# An antibody Fv against a DUF4926 domain-containing protein

The starting design was an antibody Fv that lay across the strands and neighbouring loops of a DUF4926 domain-containing protein from Pseudomonadota. All structures and binding outcomes here were computed, not measured.

Target: MALKFVVCVQKEGLGDFDGDDLTIGRLYEIVEEDAGHGMARVIDDSGEDFLYPTTCFEAVSVSEPTAHRLHEMLALAA

Starting design: VH: QVQLVQSGAEVKKPGASVKVSCKAFGYSFKKYLTHWVRQAPGQGLEWVGWINPAYGLTNYAQKFQGRVTMTRDTSISTAYMELSRLRSDDTAVYYCAREYDPKEKSSIWGQGTMVTVSS VL: DIQMTQSPSSVSASVGDRVTIACRASESVESFLNWYQQRPGKAPQLLIYAASNLQSGVPSRFSGSGSGTDFTLTINSLQPEDFATYYCQQDGYEELTFGGGTKLEIK

This is the structural model for those sequences.
Amino acid sequence: MALKFVVCVQKEGLGDFDGDDLTIGRLYEIVEEDAGHGMARVIDDSGEDFLYPTTCFEAVSVSEPTAHRLHEMLALAA
Amino acid sequence: QVQLVQSGAEVKKPGASVKVSCKAFGYSFKKYLTHWVRQAPGQGLEWVGWINPAYGLTNYAQKFQGRVTMTRDTSISTAYMELSRLRSDDTAVYYCAREYDPKEKSSIWGQGTMVTVSS
Amino acid sequence: DIQMTQSPSSVSASVGDRVTIACRASESVESFLNWYQQRPGKAPQLLIYAASNLQSGVPSRFSGSGSGTDFTLTINSLQPEDFATYYCQQDGYEELTFGGGTKLEIK
Repeated sequence: MALKFVVCVQKEGLGDFDGDDLTIGRLYEIVEEDAGHGMARVIDDSGEDFLYPTTCFEAVSVSEPTAHRLHEMLALAA
Repeated sequence: QVQLVQSGAEVKKPGASVKVSCKAFGYSFKKYLTHWVRQAPGQGLEWVGWINPAYGLTNYAQKFQGRVTMTRDTSISTAYMELSRLRSDDTAVYYCAREYDPKEKSSIWGQGTMVTVSS
Repeated sequence: DIQMTQSPSSVSASVGDRVTIACRASESVESFLNWYQQRPGKAPQLLIYAASNLQSGVPSRFSGSGSGTDFTLTINSLQPEDFATYYCQQDGYEELTFGGGTKLEIK
């Protein structure tokens, strides 16, 4: 299982959305790393997946055991 | 059923503006980009732009930059495209379309809205 | 802007024929190339995404191939419902562009 994660590093360029579901400095699971149009599909703070500009994030490398732990922890937090 | 339903045909004078609506049914409107594509009579398809309904982020074809505005109202799952300073070569059918998802059975396009610009 | 050139602009064929439609991009679009079918008076419908993947519900007689700048749509054993206009479309750049279309007519 190739679980992938990113950290939100900025929220510029998100239009007029109030932005409550994405928090700078927080870790997020990626559903689709390249969703086209410079977008990634990310499970945000709502627990649902949405398209966000890839420029909002930096990739995070974690070990396989840590990736599985994070996946479960993030699913429970949602 | 998953569908996009657009507002009705419009007849406009040159120099006016038109606003076309596109209401989504049967899917999570905020999860997918909504594209606008037009087709002049007897001609091919031309991409106008997209909107990300979650934030209102837009991307317009350079040809329309400065004349097109795309908005949405997520409370009614509706996207809008407004084109200003209309001229006769803006006469076309305007389609909205949901960004393709390979998990879906088919592409999702609205029925089209005919906009006629004539003096 | 990425220019998308389709050839031929029209083709006449009979039911049961095999037809190949070409699409060329002015710059590499990698595999970010889609094919649409449009029947008269109807909205376009996606046939092929990412150059070669059939959209759900599309008959296996349709196939797509190519990468980079040169792409083809092939229709094996044409059926009456296949007479339509076909468009390629790249989505590998910020500005999406369509080819000029290929009208497939019954002979």

Numbering is sequential along each chain. Heavy-chain Lys31 met acidic target Glu48 and Asp49, while heavy-chain Asn52 and Tyr55 hydrogen-bonded to the backbone of target Leu51. Heavy-chain Leu33, Trp50 and Glu99 joined light-chain Leu96 around His37, on a target loop.

## CDR-H1 and the target's His37 loop

Trial 1 combined heavy-chain Lys30→Val, Lys31→Arg and Trp50→Gln. Both lysines had rested against target Phe50, and the tryptophan against target His37 and Met39. With these replacements, predicted binding declined sharply. The Fv could not be placed reliably, leaving the cause open.

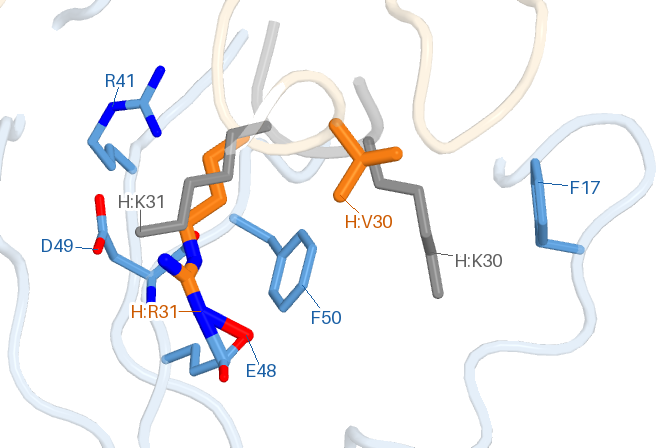
Heavy-chain Lys31→Arg and Lys30→Val near target Glu48, Asp49 and Phe50, with old side chains gray, new ones orange and target residues blue. Throughout, dashed lines are the polar contacts of just the one model drawn; only those that persist from model to model count as bonds in the text.

Trial 2 paired heavy-chain Lys30→Ala with light-chain Leu96→Phe, at positions contacting target Phe50 and His37 respectively. The pair was predicted to enhance affinity, and the variant became the parent for subsequent replacements. Ala30 only grazed Phe50, Phe96 kept the His37 packing, and heavy-chain Lys103 gained a salt bridge to target Asp49. Lys30's packing was apparently dispensable.

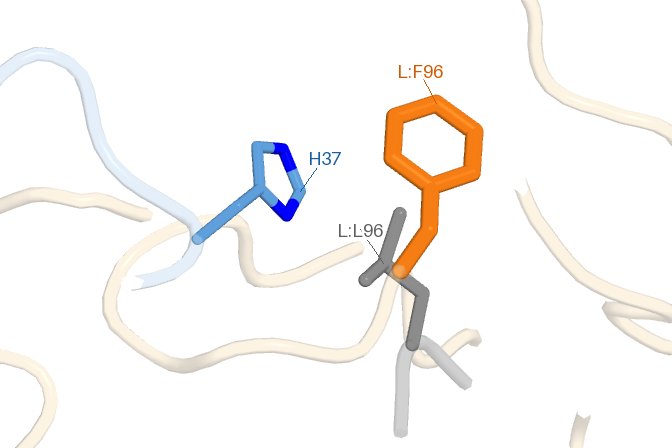
Light-chain Leu96→Phe beside target His37.

Trial 3 made heavy-chain Glu99→Leu with light-chain Gly92→Tyr and Glu94→Ile. Both glutamates had hydrogen-bonded to target His37, which the glycine only brushed. The computed effect was favorable for binding, and all three were carried forward. Leu99 made no steady contact and Ile94 little, but Tyr92 formed a backbone-to-backbone hydrogen bond with His37. Shedding negative charge near an acidic target may also have helped.

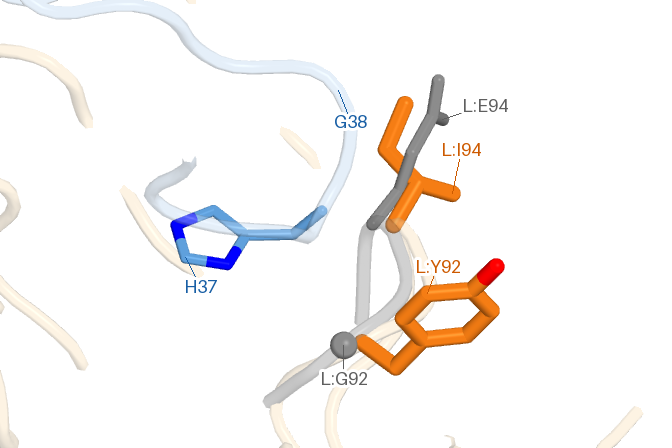
Light-chain Gly92→Tyr and Glu94→Ile beside target His37 and Gly38.

## The target's Glu48–Pro53 strand and CDR-L3

Trial 4 introduced heavy-chain Asn52→Arg and Leu57→Phe with light-chain Asp91→Thr. Asn52 had bonded to the target's Leu51 backbone, Leu57 had skimmed target Gly13, Gly15 and Pro53, and Asp91's backbone had bonded to target His37. Modelled binding fell steeply against the parent. No dependable pose emerged, so crowding by the larger heavy-chain residues is only a guess.

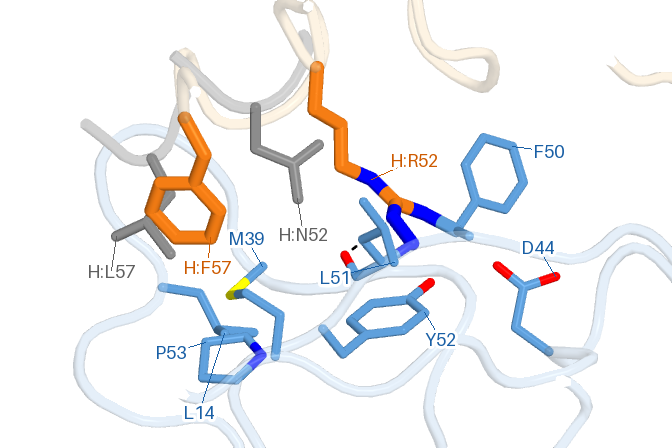
Heavy-chain Asn52→Arg and Leu57→Phe near target Leu14, Leu51 and Pro53.

Trial 5 combined heavy-chain Lys31→Asp and Lys103→Arg with light-chain Asp91→Tyr. Both lysines had formed salt bridges with target Asp49, while Asp91 held target His37. These were predicted to reduce affinity greatly, and the Fv found no settled position. An aspartate facing the acidic strand was plausibly repelled.

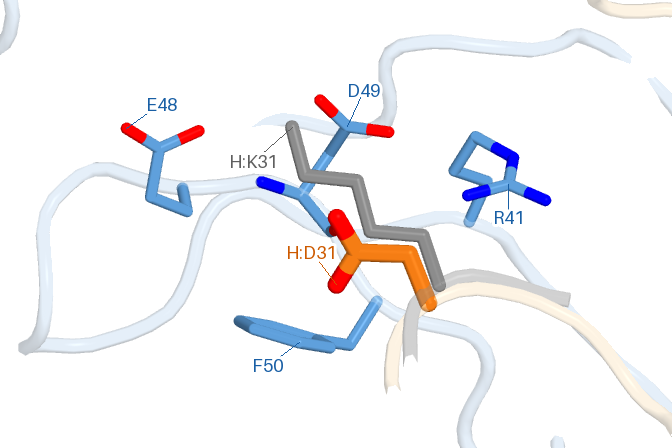
Heavy-chain Lys31→Asp, laid onto the parent's pose, near target Glu48 and Asp49.

Trial 6 paired heavy-chain Asn52→Asp, at the bond to target Leu51, with light-chain Tyr93→Lys, where the ring had grazed target His37. The computed effect was strongly unfavorable, with no reliable pose. Aspartate lacks asparagine's side-chain hydrogen-bond donor, which could matter opposite a backbone carbonyl.

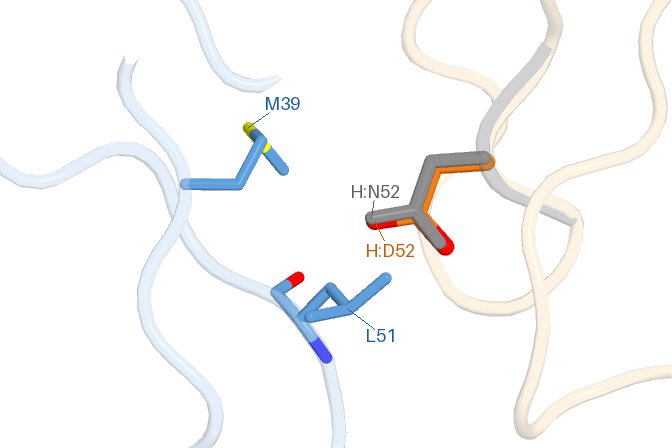
Heavy-chain Asn52→Asp, laid onto the parent's pose, near target Met39 and Leu51.

Trial 7 made heavy-chain Lys31→Glu and Pro102→Ala with light-chain Phe96→Leu. The old residues had met the target's acidic strand, its Glu32 and Ala35, and its His37, respectively. Predicted binding declined. The Fv sat elsewhere, with Glu31 on target Ala77, Ala102 on target Asp20 and Asp21, and Leu96 on target Ile24. Charge reversal may have disfavored the original site.

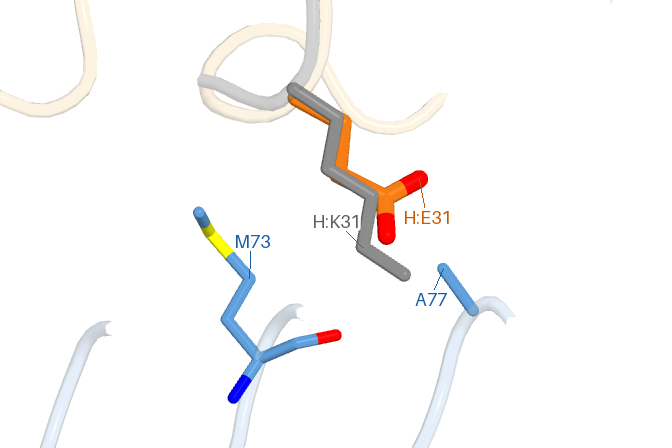
Heavy-chain Lys31→Glu near target Met73 and Ala77, with the parent laid onto the new pose.

## The heavy-chain loops

Trial 8 combined heavy-chain Ala30→Val and Tyr55→Lys with light-chain Tyr93→Ser. Tyr55 had nestled against target Phe17 and Tyr52; the other two made only glancing contacts. The set was predicted to reduce affinity, although Val30 packed against target Phe50 and Lys55 formed a salt bridge with target Asp18. Losing position 55's contact with Tyr52 and its backbone bond to target Asp16 perhaps outweighed those gains.

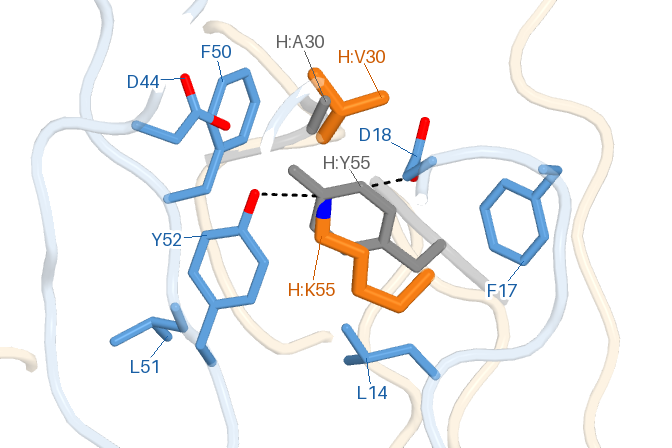
Heavy-chain Tyr55→Lys and Ala30→Val near target Phe17, Asp18, Phe50 and Tyr52.

Trial 9 made heavy-chain Ala30→Phe and Asp101→Gln. The alanine had brushed target Phe50, and the aspartate had formed a salt bridge with target Arg41. The modelled effect was very unfavorable, and the placement became uncertain. Glutamine cannot keep that charge pair, though the added ring might equally have been responsible.

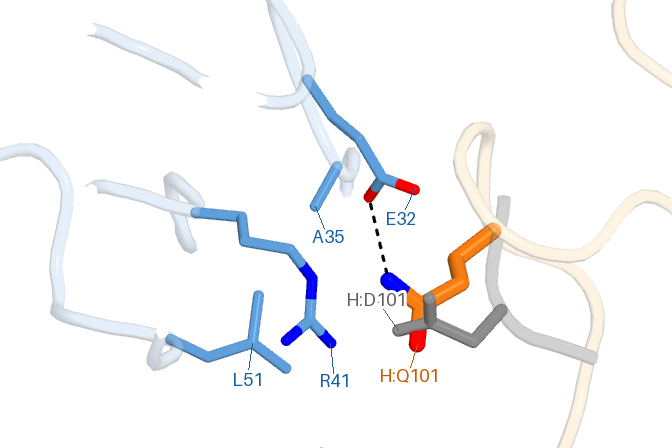
Heavy-chain Asp101→Gln near target Glu32, Ala35 and Arg41.

Trial 10 paired heavy-chain Ala30→Leu, again beside target Phe50, with heavy-chain Pro102→Glu, where proline had lain against target Glu32 and Ala35. Predicted binding dropped far below the parent's. Leu30 still scarcely reached Phe50, while Glu102 sat close to Glu32, suggesting repulsion.

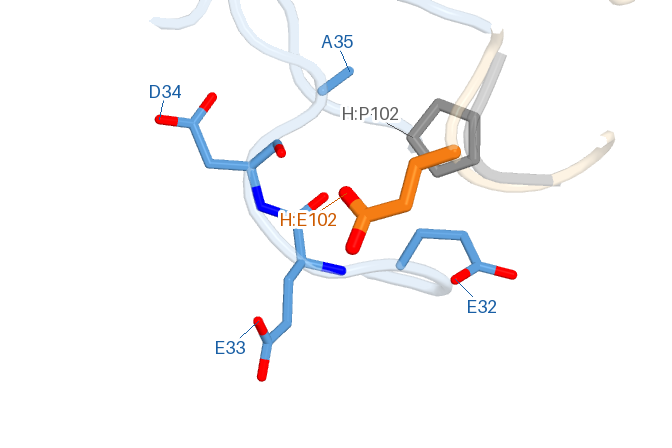
Heavy-chain Pro102→Glu beside target Glu32 through Ala35.

## Around target His37 and Arg41

Trial 11 made light-chain Tyr92→Leu and Phe96→Thr. The tyrosine's backbone had bonded to target His37, and the phenylalanine had packed against it. The pair was predicted to enhance affinity, and this variant became the parent. Both interactions survived, and heavy-chain Leu33 and His35 and light-chain Ile94 closed in on His37, although light-chain Asp91 lost a hydrogen bond to it. Smaller side chains may have let the histidine seat more snugly.

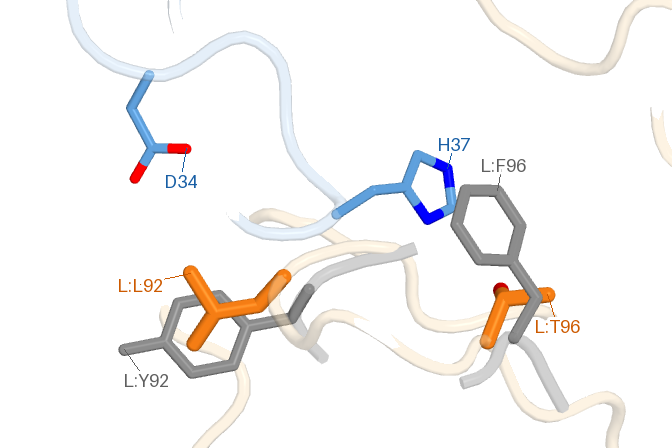
Light-chain Tyr92→Leu and Phe96→Thr near target Asp34 and His37.

Trial 12 combined heavy-chain Asn52→Tyr and Lys103→Glu with light-chain Ile94→Leu. Asn52 had held target Leu51, Lys103 had engaged target Glu32, Arg41 and Asp49, and Ile94 had touched target His37. The computed effect was roughly neutral, and the parent was retained. Tyr52 kept the bond to Leu51's backbone and packed against target Phe50 and Leu51, and Leu94's backbone bonded to His37. Glu103 lost the Asp49 salt bridge and lay near Glu32, so gains and losses may have cancelled.

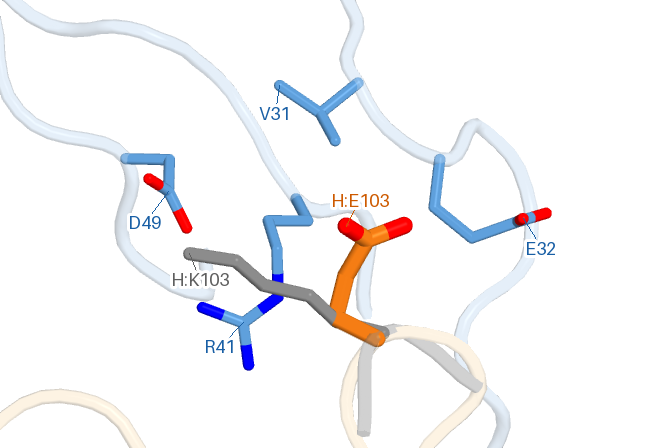
Heavy-chain Lys103→Glu among target Val31, Glu32, Arg41 and Asp49.

## The light-chain loops and CDR-H1

Trial 13 introduced heavy-chain Lys31→His with light-chain Phe32→Arg and Asp91→His. Lys31 had paired with target Glu48, Phe32 had covered target Asp34 and Gly36, and Asp91 had bonded to target His37. Predicted binding declined sharply. His31 hydrogen-bonded to Glu48 and Arg32 formed a salt bridge with Asp34, but the pose shifted. Light-chain positions 91 and 92 lost their backbone bonds to His37, a likely part of the cost.

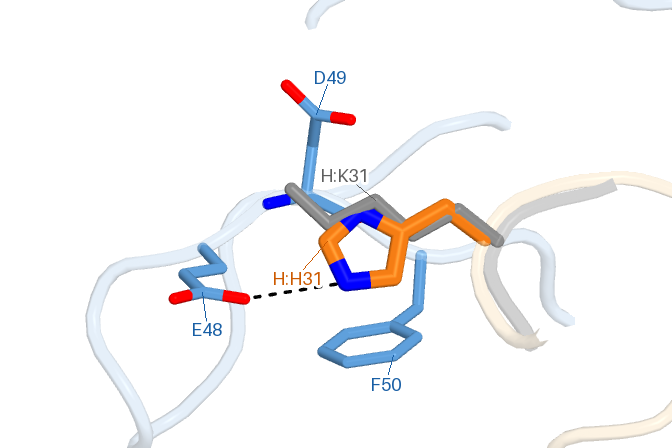
Heavy-chain Lys31→His beside target Glu48, Asp49 and Phe50.

Trial 14 paired heavy-chain Tyr32→Phe with light-chain Thr96→Arg, replacing residues that leaned on target Arg41 and His37 respectively. This was predicted to reduce affinity greatly. No trustworthy pose resulted, but arginine may have been too long or too charged for the space around His37.

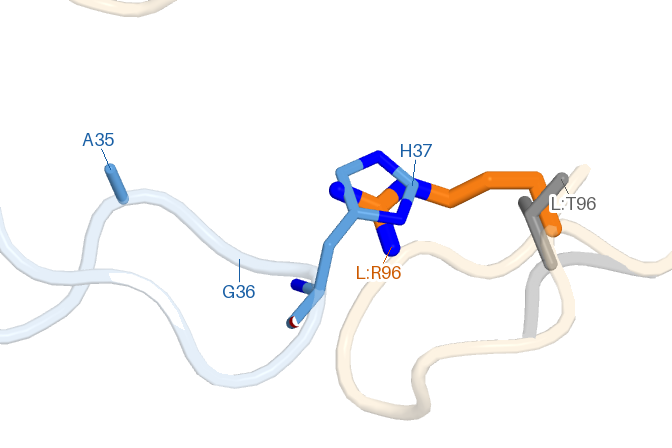
Light-chain Thr96→Arg, laid onto the parent's pose, near target Ala35, Gly36 and His37.

Trial 15 made light-chain Asp91→Glu and Leu92→Val, both at residues bonded backbone to backbone with target His37. The modelled effect was unfavorable. Glu91 made a different hydrogen bond to His37, Val92 had no steady contact, and light-chain Phe32 left target Gly36. Even these conservative replacements seemed to disturb the backbone pairing.

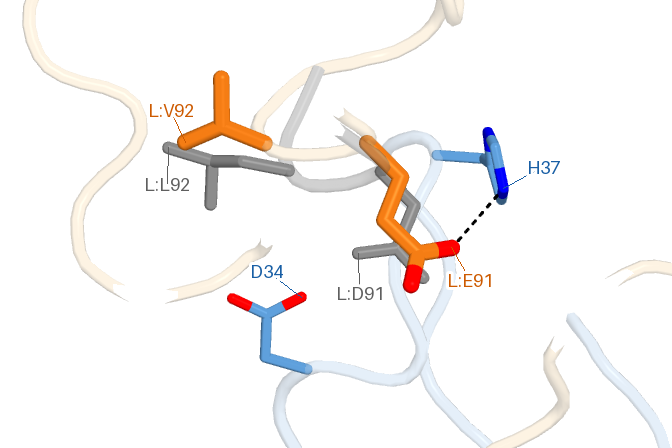
Light-chain Asp91→Glu and Leu92→Val near target Asp34 and His37.

Trial 16 made heavy-chain Lys31→Phe and Leu57→Thr. The lysine had engaged target Arg41, Glu48 and Phe50, whereas the leucine only skimmed the target. Predicted binding fell far below the parent's, with no reliable placement. Removing the charge opposite Glu48 is a plausible cause.

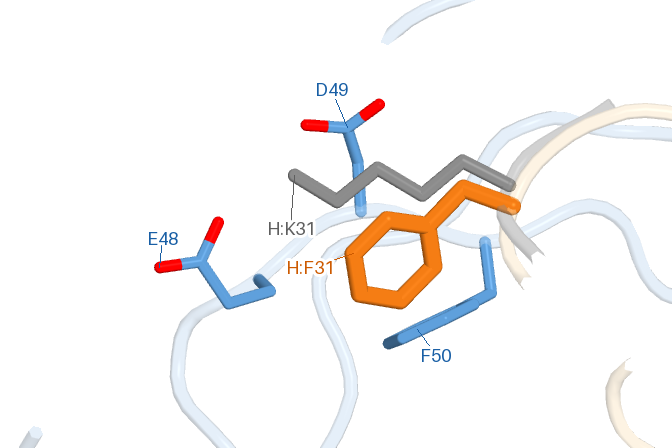
Heavy-chain Lys31→Phe, laid onto the parent's pose, near target Glu48, Asp49 and Phe50.

## The whole interface

The best design came from trial 11 and was predicted to bind far better than the start, with moderate confidence in its interface. It carried heavy-chain Ala30 and Leu99 and light-chain Leu92, Ile94 and Thr96.

Final design: VH: QVQLVQSGAEVKKPGASVKVSCKAFGYSFAKYLTHWVRQAPGQGLEWVGWINPAYGLTNYAQKFQGRVTMTRDTSISTAYMELSRLRSDDTAVYYCARLYDPKEKSSIWGQGTMVTVSS VL: DIQMTQSPSSVSASVGDRVTIACRASESVESFLNWYQQRPGKAPQLLIYAASNLQSGVPSRFSGSGSGTDFTLTINSLQPEDFATYYCQQDLYIETTFGGGTKLEIK

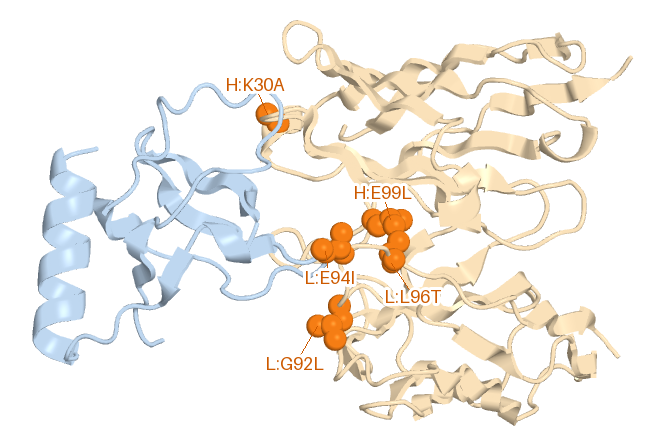
The final complex, with the target pale blue, the binder pale orange and side chains that differ from the start as orange spheres.

No replacement was tried alone, so each preference is an inference. Along the target's strands, the predictions favored lysine at heavy-chain 31 facing target Glu48, a small alanine beside it at 30, and an aromatic ring at heavy-chain 55 against target Phe17 and Tyr52. Heavy-chain 52 appeared to need a hydrogen bond to the target's Leu51 backbone, which asparagine and tyrosine both supplied. In CDR-H3, the predictions favored keeping heavy-chain Asp101 opposite target Arg41, and heavy-chain Pro102 against target Glu32 and Ala35.

Around target His37, they favored a snug pocket: backbone bonds from light-chain Asp91 and Leu92, and packing from modest, uncharged side chains at light-chain 94 and 96 together with heavy-chain Leu33, His35 and Trp50. They argued against acids at heavy-chain 31, 52 and 102, arginine at heavy-chain 52 or light-chain 96, and trading backbone bonds for new salt bridges. Every variant that replaced heavy-chain Lys31 or light-chain Asp91 was predicted to bind worse than its parent.